How can a small protein hold on to the exposed edge of a β-sheet? Backbone groups along the edge need hydrogen-bond partners to replace water, while the hydrophobic side chains beside them need cover. That is the problem posed by this site on 6-phosphogluconolactonase from Enterobacterales.

The target sequence, which may be one domain of the enzyme: MRAPPYGVSSGGQYAYLVNELDSTVSVLKLTPQGAETVQTLDMMPDDFNDTRWAADIHLTPDGRFLYACDRTSSTITVFSVSADGAALTIEGYQPTETQPRGFNIDGEGRFVIAAGQKSHHIEVYAISQQNGLLTPLNRYAVGQGPMWVTLYSPDVA

The starting design, a 65-residue minibinder: VRRRKPDVVLINPPKENIEEIRRFLEGLGFLVGEIPDDVSDEEAERLAREFMRRHGYPARPRRSR

Predicted starting complex, target first:
């Protein structure tokens, strides 16, 4: 809520920022002098014509896949990350719980857990280790307006 | 050697099927905790820290935001 959502590449040379008001994702090259935007991608499909309202962004621990969600579309956009971290490619779009304000990735990069603010459900996905696409495993009704998907992952290389 | 402690999922529980959710998430390797849905964000954070401390984790859970 205070800092904009971002991820940092495994080598620390790039940051990935979701822009909430236009649902774009920016790749920033990090140097001692600051950050330089080297790519910005529209995270929404070409036929999306509604209000853009991105919310969250997360990178897998190995740095190969990046996920960002948009609350209006109720989708998670799946990106692959180039080996050096400099470039993103959209692999697909995953429909998810209504108005996904937050999701998270487990510390080993195997699962995404997303919560729908308007659906009152969580949904769990398996992450394809080949291309990052998500496969729904199960969804469950939870308490009103679930915003509590807190993941603790110990600091581990 | 470090044994990796499981990732922790804290959820506001459903009224009827919490054991199904718990069994599923624990089968995936998570430690599952419950935070009441009728408390303030500040109280929820305190309860989360207490849960983590009780299970031998550092007291600062990473929240999805």
């Amino acid at each position: 809520m205070r800092a904009p959502p971002y991820g940092v590449s495994s080598g620390g040379q790039y940051a990935y920022l979701v822009n909430e008001l236009d649902s774009t994702v920016s790749v920033l090259k990090l140097t001692p002098q600051g950050a330089e935007t080297v790519q910005t991608l529209d995270m929404m499909p070409d036929d999306f014509n509604d209000t853009r309202w991105a919310a969250d962004i997360h990178l897998t621990p190995d740095g190969r896949f990046l996920y960002a969600c948009d609350r209006t579309s109720s989708t998670i956009t799946v990106f692959s990350v180039s080996a050096d971290g400099a470039a993103l490619t959209i692999e697909g779009y995953q429909p998810t719980e209504t108005q996904p304000r937050g999701f998270n990735i487990d510390g080993e990069g195997r699962f995404v857990i997303a919560a729908g603010q308007k659906s009152h459900h969580i949904e769990v996905y398996a992450i394809s280790q080949q291309n990052g696409l998500l496969t729904p495993l199960n969804r469950y009704a939870v308490g009103q307006g679930p915003m509590w998907v807190t993941l603790y992952s110990p600091d581990v290389a | 050697v470090r044994r990796r402690k499981p990732d922790v999922v804290l959820i506001n529980p459903p009224k009827e099927n919490i054991e199904e959710i718990r069994r599923f998430l624990e089968g995936l390797g998570f430690l599952v905790g419950e935070i009441p849905d009728d408390v303030s964000d500040e109280e929820a954070e305190r309860l989360a820290r207490e849960f983590m401390r009780r299970h031998g984790y550092p007291a600062r859970p990473r929240r999805s935001r």

All structures, and whether each mutation helps or hurts binding, are computed predictions that no measurement has checked. Mutations are always in the binder and are made on the working design, the best one so far.

Q: What does P58D do in the loop after the second helix?

A: Predicted binding is about unchanged. Proline rests against target Y152, whereas aspartate gives up that contact and sits near the like-charged target D155. The contacts do not explain why this is tolerated. The starting sequence remains the working design.

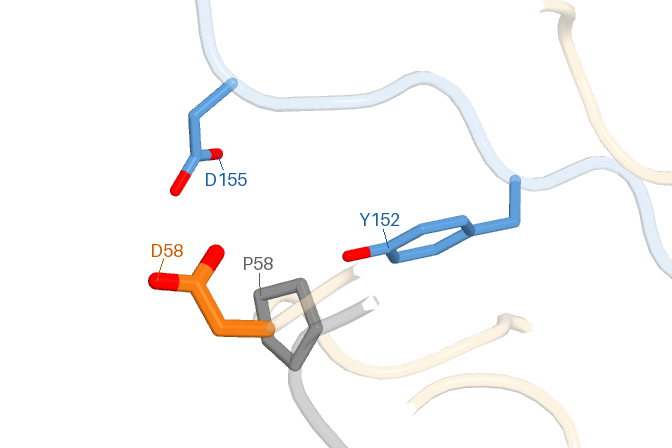
P58D, with the old side chain in gray, the new one in orange, and target Y152 and D155 in blue. Here and below, any dashes link polar atoms that lie close in one sampled model; a bond that most other predictions lack is treated as absent in the text.

Q: What about P13M, just past the first strand?

A: It brings neither a predicted gain nor a loss and is not kept. Proline grazes target G143, and the longer, flexible methionine only brushes target V142 and G143, apparently burying little extra surface.

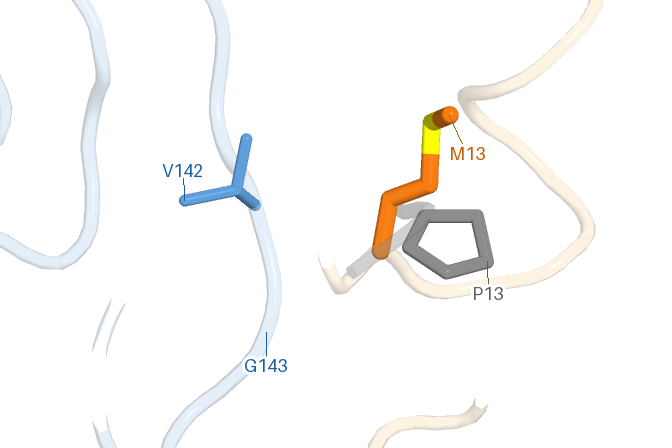
P13M beside target V142 and G143.

Q: How does a design with V9A in the first strand and F24I in the first helix fare?

A: It shows a predicted loss and is dropped. V9 contacts target L151, and F24 spreads across target V124, L137, N138 and Y140. Smaller side chains may leave these surfaces poorly covered, but the variant cannot be placed reliably, and neither mutation can be blamed alone.

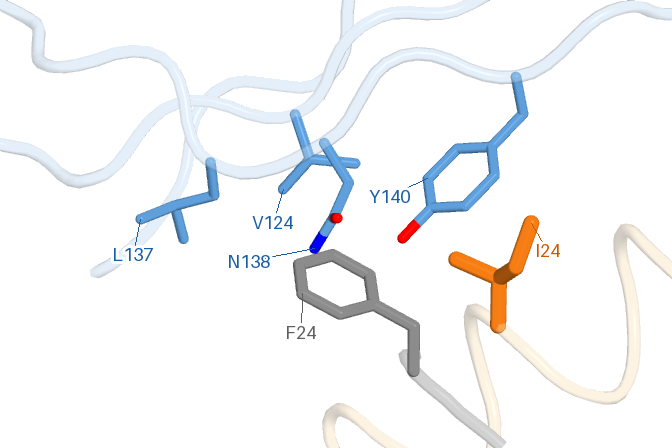
F24I with target V124, L137, N138 and Y140.

Q: What follows from R4I near the N-terminus plus M52V in the second helix?

A: A predicted loss follows, so neither is kept. R4 forms a salt bridge with target E108, and M52 lies against target Y152. Isoleucine lacks the charge and valine the reach. Either could matter, though the new binding geometry is uncertain.

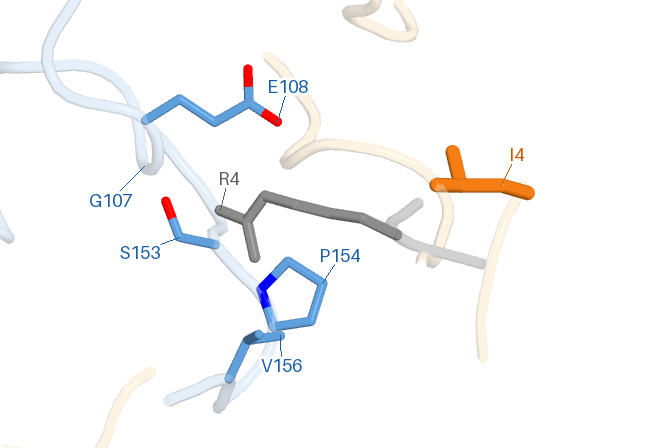
R4I laid onto the earlier pose, with target G107, E108, S153, P154 and V156.

Q: What if L10V in the first strand accompanies D41A in the second helix?

A: The prediction stays level, and the working design stands. L10 meets target T150 through packing and a backbone hydrogen bond, while valine only skims that strand. A41 now contacts target P146, and binder D37 bonds to the backbone of target Q144 and G145, perhaps compensating.

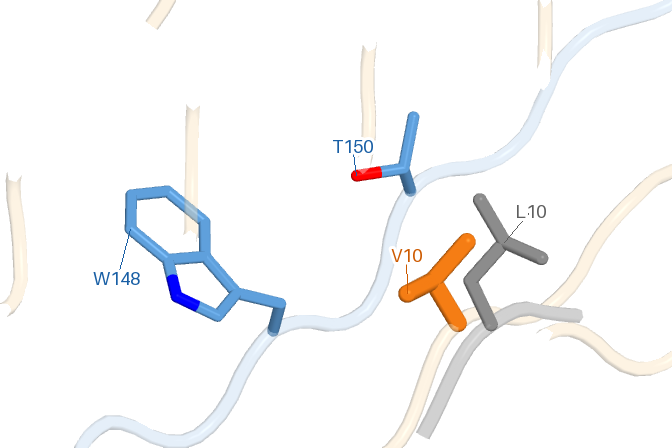
L10V beside target W148 and T150.

Q: How do N12L and P14L behave around the end of the first strand?

A: Together they are neutral in the prediction and are set aside. L12 retains asparagine's backbone bond to target G143 and adds packing there and at target P146. L14 extends proline's contact with target V142 to A141. Binder V8 and A44 lose packing, which may cancel any benefit.

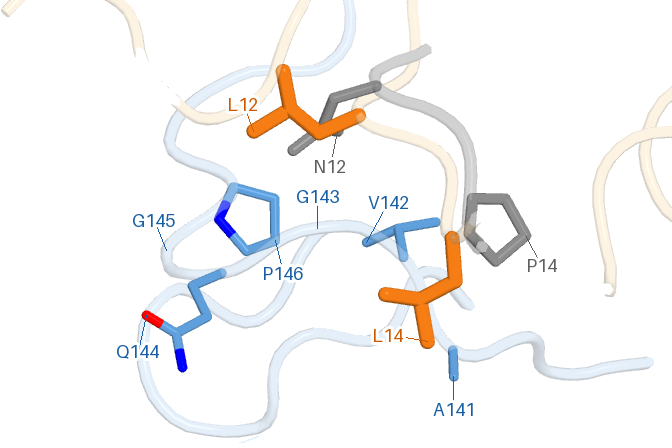
N12L and P14L along target A141 through P146.

Q: And N12L combined with the helix mutations E20D and A44T?

A: Again predicted binding holds steady, and nothing carries forward. L12 leans on target G143, whose backbone bond passes to binder P13. The shorter D20 hardly reaches target Y140, which glutamate contacts, and T44 meets target W148 as alanine does.

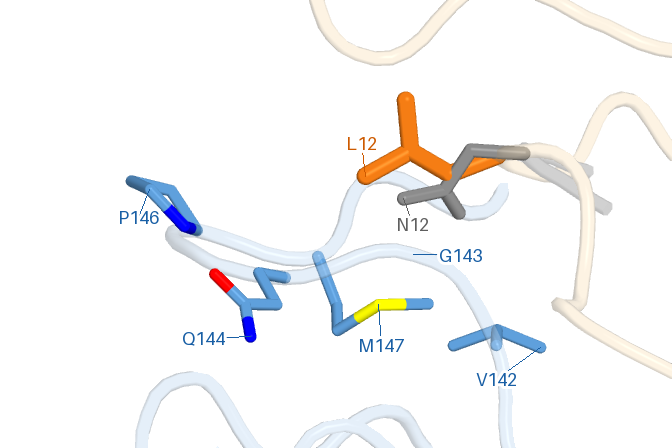
N12L among target V142, G143, Q144, P146 and M147.

Q: What does V9N do by itself?

A: The result is a predicted loss, so valine stays. Its branched, nonpolar side chain suits both a strand and its neighbor, target L151. Asparagine probably pays a price for bringing a polar amide there, although the model finds no dependable placement for this design.

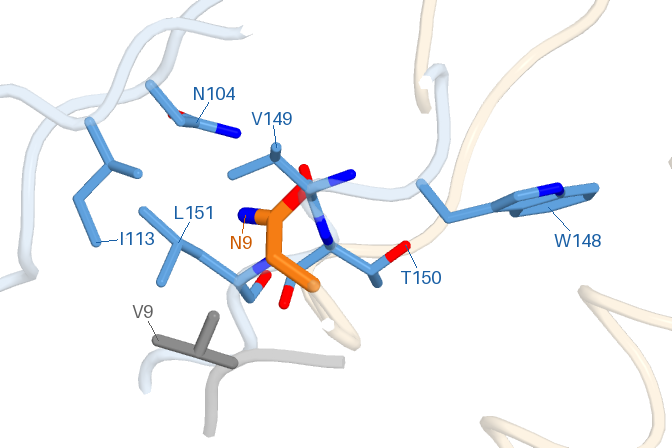
V9N laid onto the earlier pose, with target N104, I113 and W148 through L151.

Q: How does the second helix take D41V?

A: There is no appreciable predicted change, and aspartate is retained. It only grazes target W148, and valine finds no consistent partner, so the added hydrophobic surface seems to go unused.

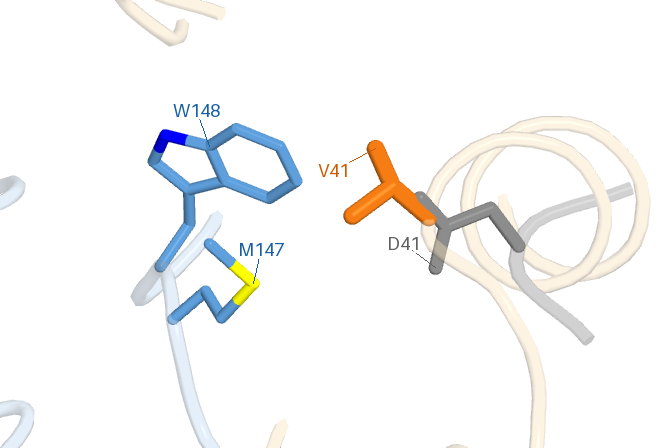
D41V with target M147 and W148.

Q: What happens with F30V, in the loop after the first helix?

A: This design is discarded with a predicted loss. The phenylalanine ring spans target D106, F111, I113 and L151, a mostly hydrophobic patch. Valine is probably too small to cover it, though its own contacts cannot be assigned with confidence.

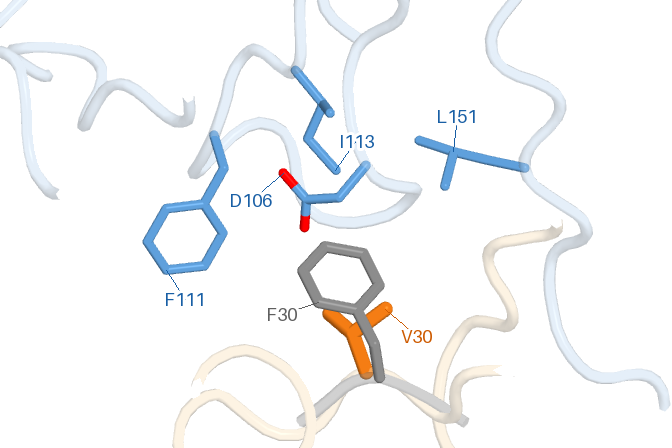
F30V with target D106, F111, I113 and L151.

Q: What is the effect of L28R in the first helix?

A: It gives a predicted loss, and leucine remains. L28 sits against the ring of target F111, where arginine would introduce a charge that prefers water. That mismatch is a plausible cause, but the modelled complex is too uncertain to show it.

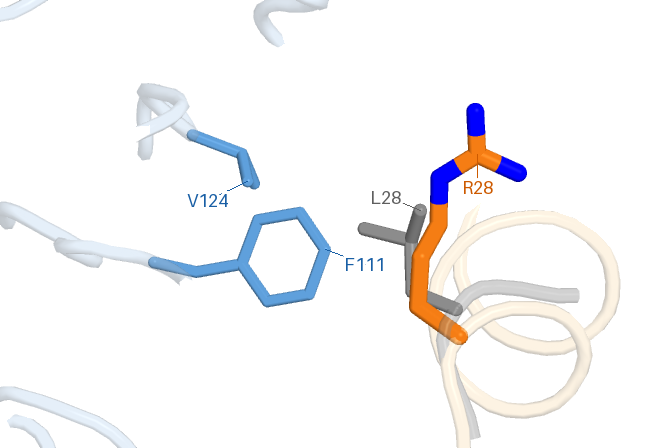
L28R near target F111 and V124.

Q: What comes of I21V in the first helix with R62K and R63K in the second strand?

A: The prediction is essentially a tie, so none is adopted. V21 preserves the contact with target Y140. K62 loses arginine's hydrogen bond to target N104 and its backbone pairing with target L151, while K63 gives up only marginal contacts. Why the lost bonds cost so little is unclear.

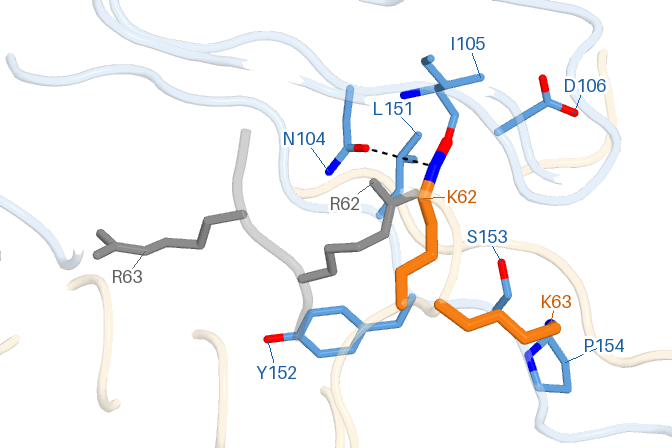
R62K and R63K, the old binder laid onto the new pose, with target N104 through D106 and L151 through P154.

Q: What does R65A do at the C-terminus?

A: Predicted binding hardly moves, and the working design is unchanged. Alanine removes a positive charge near target R101 and only brushes that residue and target D56. Any repulsion at this chain end is presumably mild.

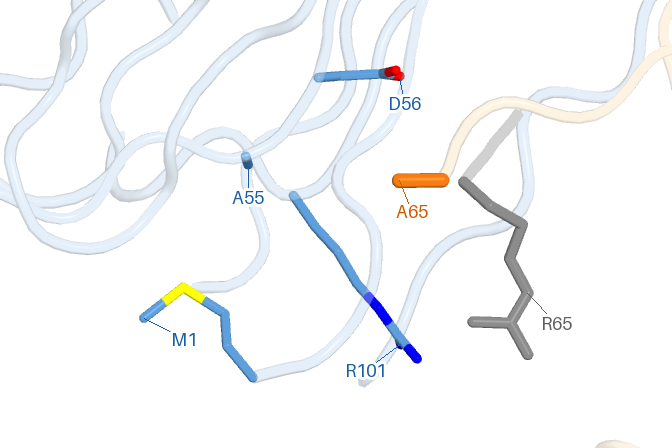
R65A with target M1, A55, D56 and R101.

Q: What about D7Y, just before the first strand?

A: A predicted loss keeps aspartate in place. Despite lying close to the like-charged target D106, D7 fits against it and target S153, and hydrogen-bonds to S153 and the backbone of target G107. A bulky tyrosine may be unable to reproduce that arrangement, though where this variant sits remains unresolved.

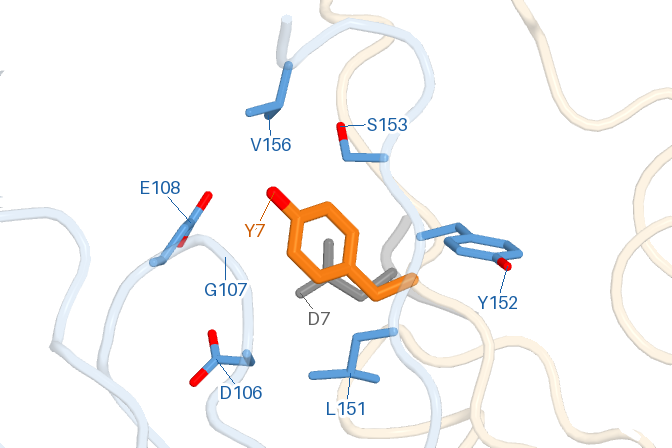
D7Y with target D106 through E108, L151 through S153, and V156.

Q: How do R4L, E20I and R65K fare together?

A: They yield no clear predicted gain or loss and are left behind. L4 trades the salt bridge to target E108 for contact with target A157. I20 draws back from target Y140, and K65 leaves target R101 to graze target Y6. The salt bridge looks dispensable here, which casts some suspicion on M52V in the earlier pair.

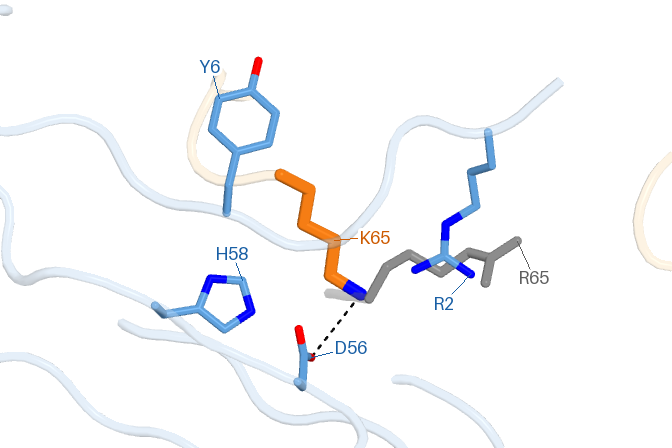
R65K, the old binder laid onto the new pose, with target R2, Y6, D56 and H58.

Q: What does I35W do in the loop between the helices?

A: It produces a predicted gain and becomes part of the working design. Isoleucine has no lasting contact with the target, while tryptophan just reaches target T150, and binder A44 loses its packing against target W148. These contacts do not account for the result, although the large ring might help the binder hold its shape.

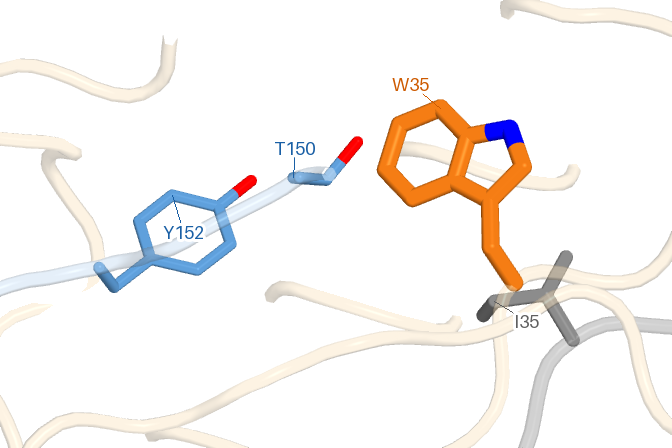
I35W near target T150 and Y152.

Q: With W35 in place, what comes of P14L plus E20D?

A: The pair gives a predicted gain, and both carry forward. Each position keeps its partner, L14 lying against target V142 and D20 against target Y140. The differences lie elsewhere: binder I11 now meets target I122 and V142, and binder N12 meets target W148, while binder R4 and N12 each lose a hydrogen bond and L10 loses packing. Better burial of the first strand may be responsible. Each mutation also appears in an earlier neutral design with N12L, so context seems to matter, and neither earns the credit alone.

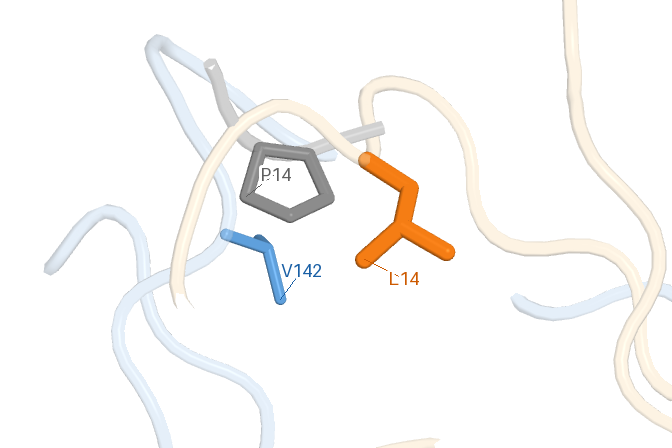
P14L, the old binder laid onto the new pose, beside target V142.

Q: What happens when N12D, E34D and P61I are made together?

A: The predicted gain is large, and all three join the working design. In the first strand, D12 exchanges asparagine's packing against target W148 for a backbone bond with target M147. Loop position 34 has no regular target partner before or after. In the second strand, P61 rests on target Y152, whereas I61 only skims target Y152 through D155.

Binder W35, M52 and P58 gain packing against target Y152, S153 and P154 respectively, while binder K5 lets go of P154 and D7 of S153. Longer strand pairing and closer packing at its far end could explain the gain, but the share of each mutation is unknown.

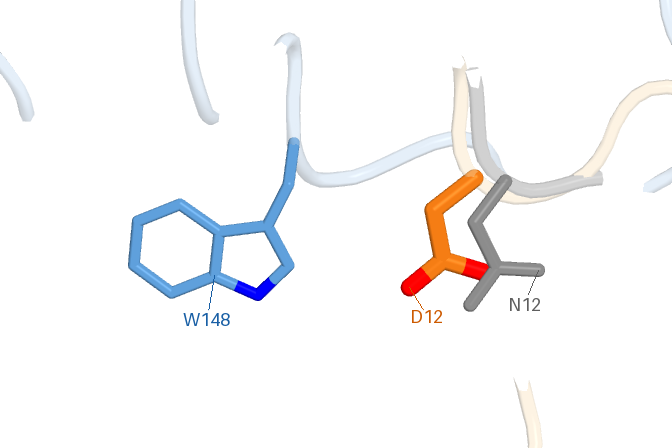
N12D beside target W148.

Q: What is the effect of E16Y, in the loop before the first helix?

A: It causes a large predicted loss and is rejected. E16 lies against target A141 and V142 and shares a backbone bond with V142, whereas tyrosine holds no stable contact. Binder L14, F30 and P58 also lose packing, which new contacts from binder D7, V9 and K15 apparently cannot offset. The ring may disturb the loop shape that brings the two backbones together.

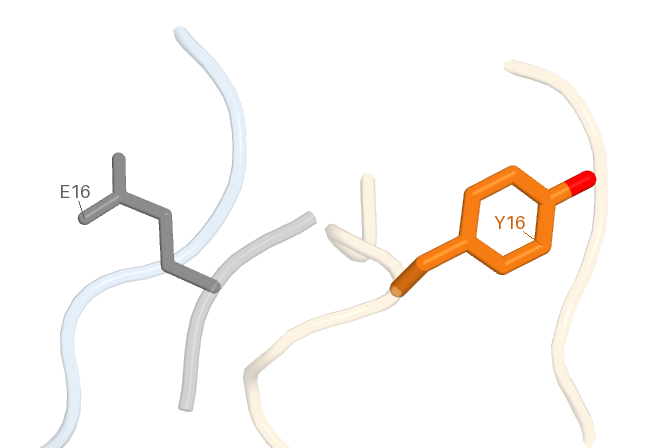
E16Y, the old binder laid onto the new pose, with no target residue close enough to be drawn.

The best design overall carries N12D, P14L, E20D, E34D, I35W and P61I. It shows a large predicted gain over the start, and its interface is modelled with confidence.

Its sequence: VRRRKPDVVLIDPLKENIEDIRRFLEGLGFLVGDWPDDVSDEEAERLAREFMRRHGYPARIRRSR

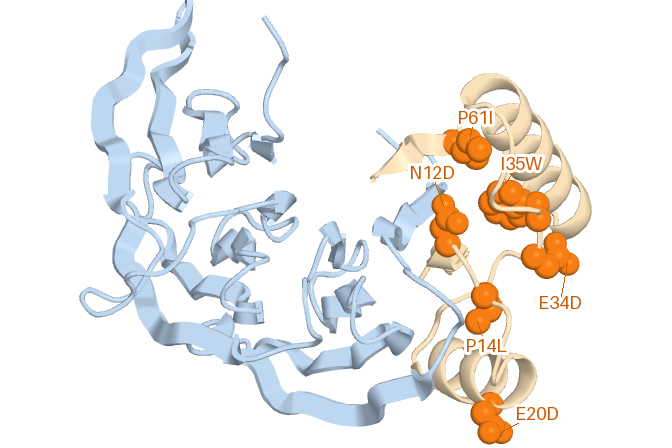
The whole final complex, with the target in pale blue, the binder in pale orange and the side chains that differ from the start as orange spheres.

The predictions favor a binder that pairs with the target's exposed backbone. Binder V8, L10 and D12 bond to target Y152, T150 and M147, the loop residues K15 and E16 bond to target V142, and binder R60, R62 and S64 pair with target D155, S153 and L151.

Around those bonds, they favor hydrophobic cover: a branched nonpolar side chain at binder position 9, leucine at 28, and an aromatic ring at 30 and probably at 24. Tryptophan is preferred to isoleucine at 35, and in the final model it joins binder M52 against target Y152. Aspartate at 12 and 20 and leucine at 14 are supported only in combination with other mutations, while positions 13, 41 and 65 appear tolerant.

The changes to avoid, on these predictions, are a polar or charged side chain at binder position 9 or 28, a small one at 30, and a bulky ring in place of D7 or E16.